Q: The target is the major tropism determinant N-terminal domain-containing protein from Alphaproteobacteria.

Target sequence: MANTDAAFGLKPIRYRDGAPYNGAVKRYYIGTGDSNNLFIGDVVALSGSGDSATGVPGIVRHTAGAGSSAGDGPVGVVMGFENLTSDNLSRTYRPASTAMFVFVADSPNLVFIAQEDSDTSTLDQDDIGLNANIVIGTGSTTTGVSAVEIDSNTAATTATLDLRILGLHRRPDNEIGTNAIWEVMLNNHPWLSLEGE

Starting minibinder: PSDEEINRGYDTLIEAMREVLRILRERKAAGGDPRYIDNKIREAQSMLDILERNRGRRDIRPIFDAANSHAFFLLD

A: Every structure and binding outcome here is a computed prediction, not a measurement.

Q: Suppose someone swaps R27Y into the binder. Is that an upgrade?

A: No, a predicted downgrade, so the starting design stays the parent. On helix 1, R27 only grazes target T4 and A6. Tyrosine rests against both, but binder Y36 loses its hydrogen bond to target R171, which may outweigh the contacts gained.

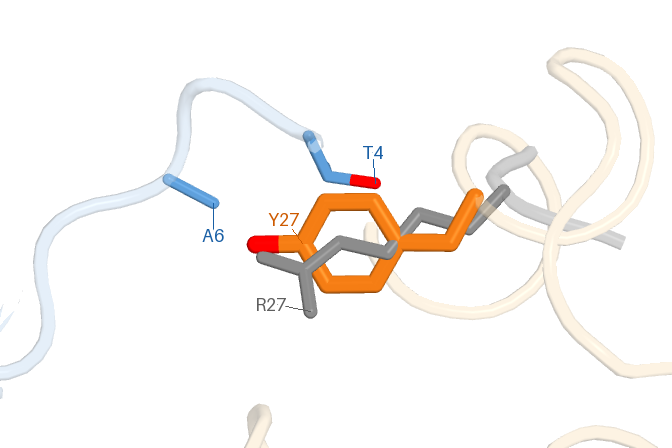
R27Y beside target T4 and A6, with the old side chain gray, the new one orange and target residues blue. Throughout, dashed lines are the polar contacts of just the one model drawn; the text follows the consensus of the predictions, so the two can differ.

Q: Say we engineer in D76L. Gain, loss, or no real change?

A: A predicted loss. The binder's terminal D76 lies against target F8 and K11 and forms salt bridges with target K11 and R171. Uncharged leucine keeps only the backbone hydrogen bond to R171.

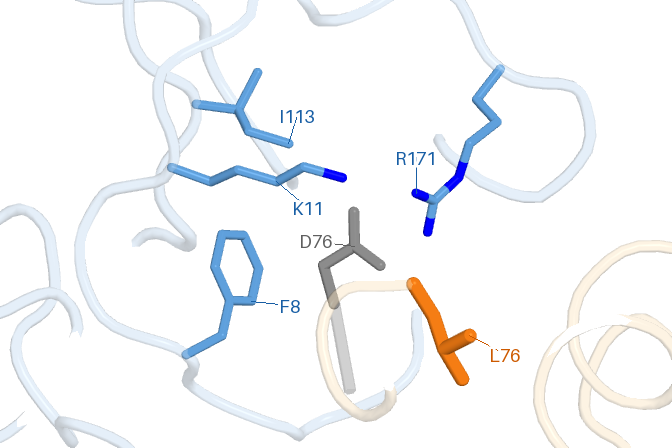
D76L with target F8, K11, I113 and R171.

Q: Does P1F leave binding unchanged?

A: Yes, about unchanged in the prediction, so it is not kept. P1, in the binder's opening loop, has no steady partner. Phenylalanine reaches target T85, S86 and L89, but to no evident benefit.

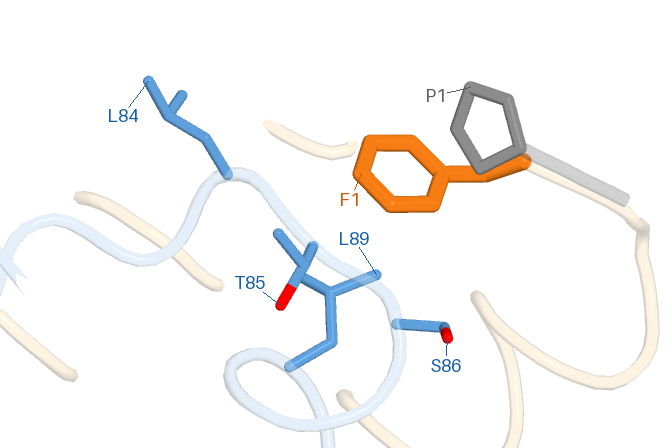
P1F near target L84, T85, S86 and L89.

Q: Does the E15T variant hold onto the target as well as the parent?

A: Yes, it is expected to hold about as well, and the parent stays. On helix 1, E15 leans on target T142, which threonine hardly reaches, so that contact seems dispensable.

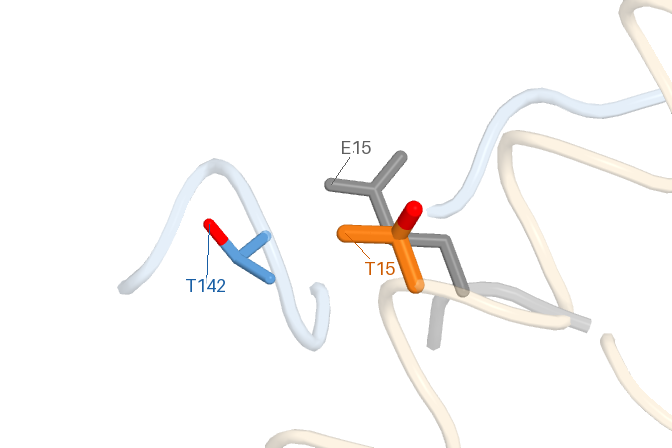
E15T beside target T142.

Q: Would swapping in D33E be an upgrade?

A: No, the prediction is more of a wash, and it is set aside. The binder's loop residue D33 only skims target P172, and glutamate finds no steady partner, so little is at stake.

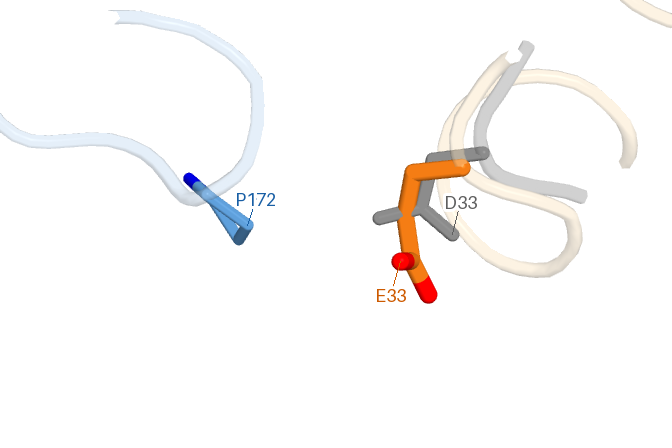
D33E near target P172.

Q: Say we introduce A16V. Gain, loss, or neither?

A: A computed loss. Either residue on helix 1 merely brushes target T92, T142 and T143, but with valine, binder E15 loses contact with T142, and binder E19 and V20 with T143. Branching close to the backbone may unsettle these neighbors.

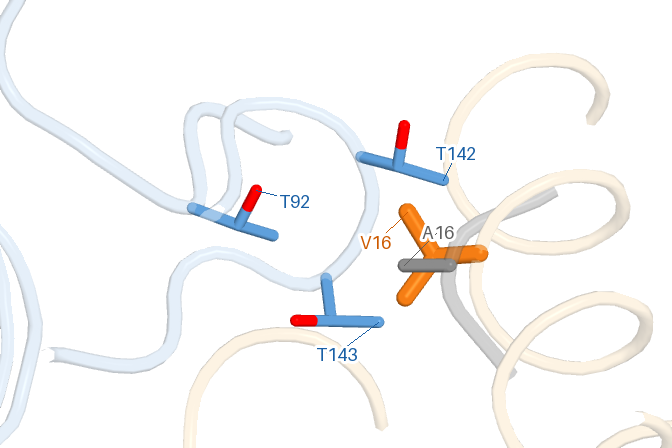
A16V with target T92, T142 and T143.

Q: Does E19L leave binding as it is?

A: No, predicted binding drops sharply. E19 on helix 1 sits against target T142 and T143, whereas the leucine variant cannot be placed on the target reliably. Glutamate may suit this polar loop, though there are no new contacts to compare.

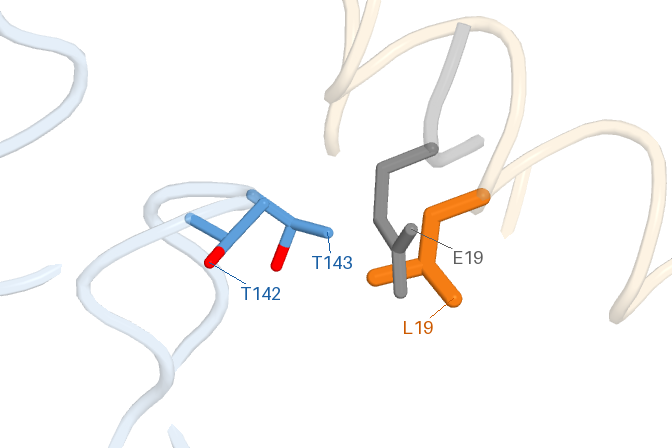
E19L with target T142 and T143.

Q: Does the D76M variant hold on as well as the parent?

A: No, it is predicted to hold less well. Methionine at the binder's tail keeps aspartate's contact with target F8 but gives up the salt bridges to target K11 and R171. Hydrophobic contact apparently cannot replace them.

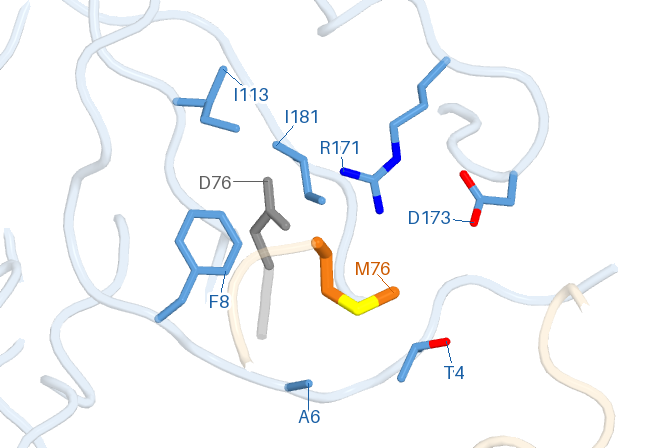
D76M among target residues including F8, I113, R171 and I181.

Q: Suppose someone tries D76K. Is that an upgrade?

A: No, a large predicted downgrade. Lysine still touches target F8 and K11, but the salt bridges vanish and a positive charge now sits near target R171. Repulsion probably explains why it fares worse than the neutral replacements.

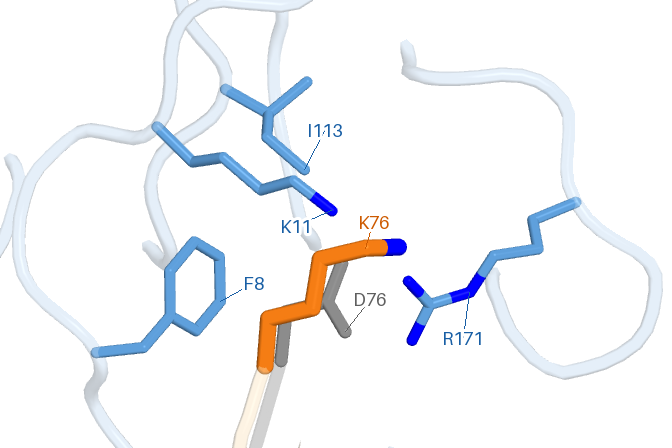
D76K with target F8, K11, I113 and R171.

Q: Say we build in E19N. Gain, loss, or no real change?

A: A large predicted loss. The parent's contacts with target T142 and T143 give way to no dependable bound arrangement. Since polar asparagine fares as poorly as leucine, glutamate's length, charge or both may matter.

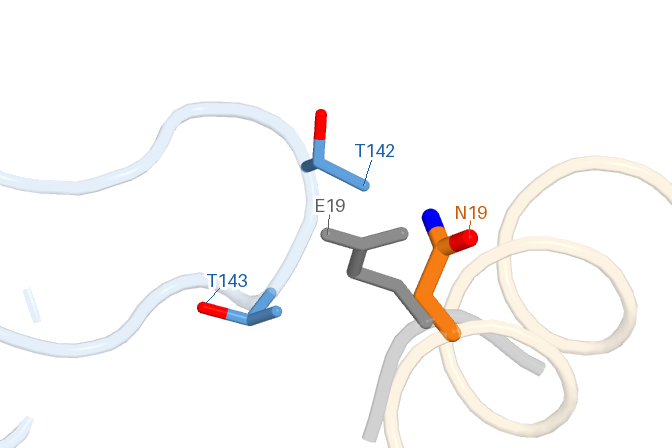
E19N with target T142 and T143.

Q: Does A16K leave binding unchanged?

A: Yes, computed binding is about level, so alanine stays. Lysine makes fuller contact with target T143, as does binder L75, while binder E15 and V20 slip off the same target loop. These shifts may cancel, with flexible lysine fitting more easily than valine.

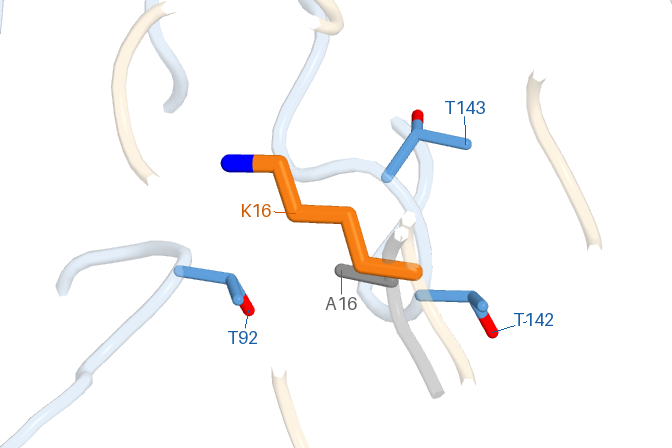
A16K with target T92, T142 and T143.

Q: Does the R27M variant still hold on as well?

A: No, its modelled hold is weaker. Like tyrosine, methionine fits more closely than arginine against target T4 and A6, and again binder Y36 loses its hydrogen bond to target R171. That shared loss is a plausible cause.

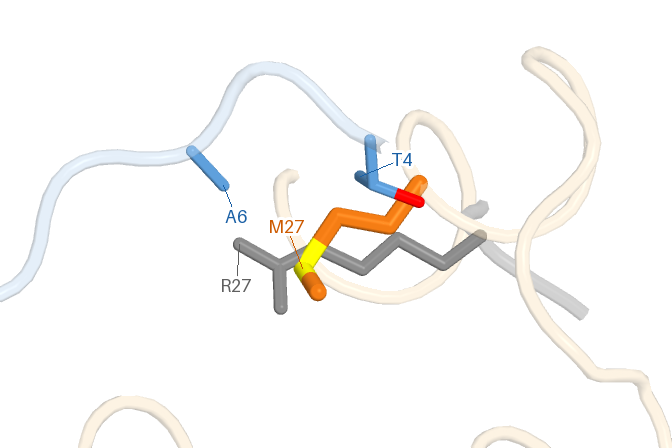
R27M beside target T4 and A6.

Q: Suppose E15G goes in. Is that an upgrade?

A: No, a predicted wash, and the parent stands. Glycine all but gives up glutamate's contact with target T142, as threonine does. Meanwhile, binder L13 leaves target S90, while binder T12 gains a hydrogen bond to that serine's backbone.

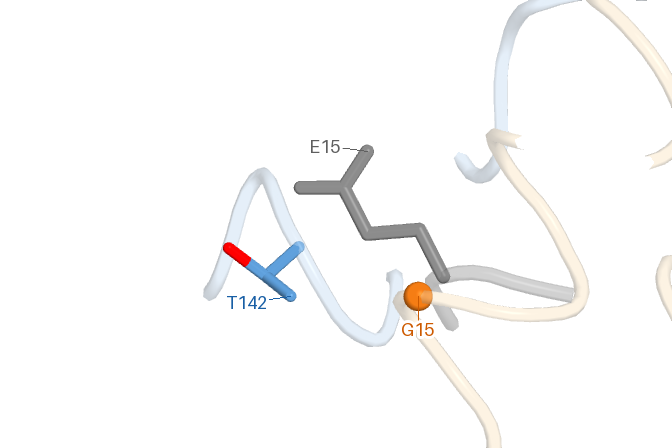
E15G beside target T142.

Q: Say we engineer in F73N. Gain, loss, or neither?

A: A predicted gain, and this variant becomes the parent. On helix 3, F73 nestles against target K11, I40, G41 and M79, while asparagine just brushes K11. Elsewhere, binder F64 picks up target S90, and at target T143 binder L75 gains contact as binder V20 loses it. The smaller side chain may let the helix settle differently, since the local contacts alone do not explain the gain.

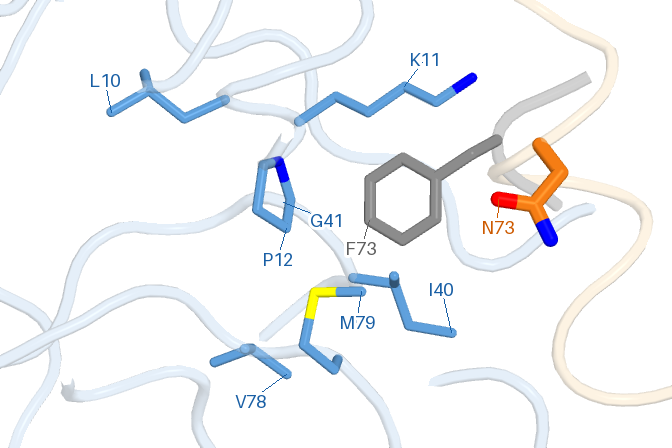
F73N among target residues including K11, I40, G41 and M79.

Q: Does adding V20N to this parent leave binding unchanged?

A: No, predicted binding goes down, so valine stays. Both residues on helix 1 scarcely touch target T143, suggesting an indirect effect. On helix 3, binder I60, F64 and A71 lose their respective contacts with target L89, S90 and T143.

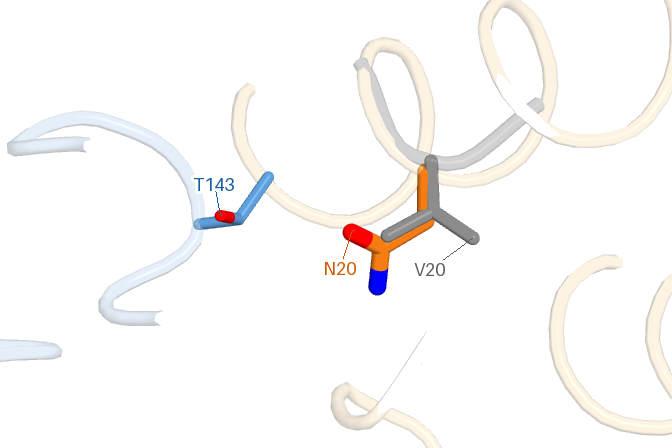
V20N beside target T143.

Q: Does the L13R variant hold on as well as the parent?

A: Yes, and it is predicted to hold far better, so the change is kept. On helix 1, L13 rests on target S90. Arginine instead hydrogen-bonds to the backbone of target L89 and lies against target T92. A long hydrogen-bond donor probably suits this loop's available backbone, enough to offset the hydrogen bonds that binder E5 and G9 lose with target S86 and S90.

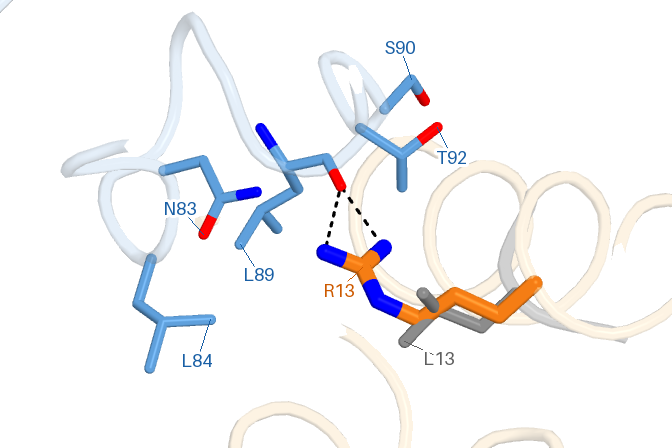
L13R with target N83, L84, L89, S90 and T92.

Q: Which design comes out best overall?

A: The one carrying F73N and L13R. It is predicted to bind far better than the start, with a confidently modelled interface.

Its sequence: PSDEEINRGYDTRIEAMREVLRILRERKAAGGDPRYIDNKIREAQSMLDILERNRGRRDIRPIFDAANSHAFNLLD

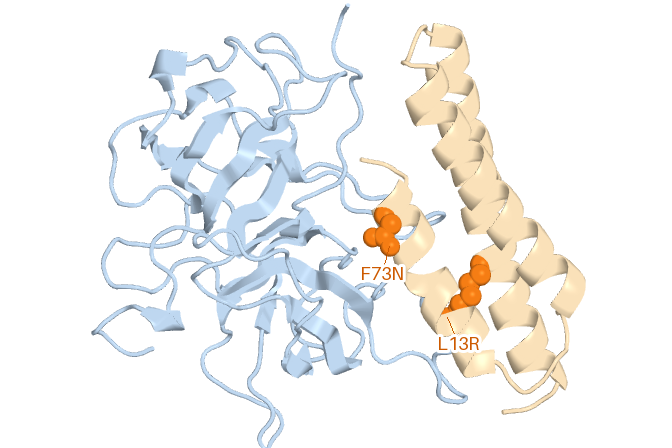
The final complex, with the target pale blue, the binder pale orange and the changed side chains R13 and N73 as orange spheres.

Q: What does this target want from a binder?

A: The predictions favor an acidic residue at binder position 76, pairing with target K11 and R171, and binder Y36 hydrogen-bonding to that same arginine. On helix 1, they favor glutamate at 19 against target T142 and T143, and arginine at 13 reaching the backbone of target L89.

On helix 3, they prefer small, polar asparagine to phenylalanine at 73. Target I40, G41 and M79 still get an aromatic partner, because binder F72 covers them in the final design. Hydrophobic binder I60 and F64 meet target L89, with F64 also touching target L84.

The predictions argue against a neutral or especially a positive residue at binder position 76, leucine or asparagine at 19, valine at 16, asparagine at 20, and tyrosine or methionine at 27. Binder positions 1, 15 and 33 tolerate the changes tried, and extra contact alone does not ensure better predicted binding.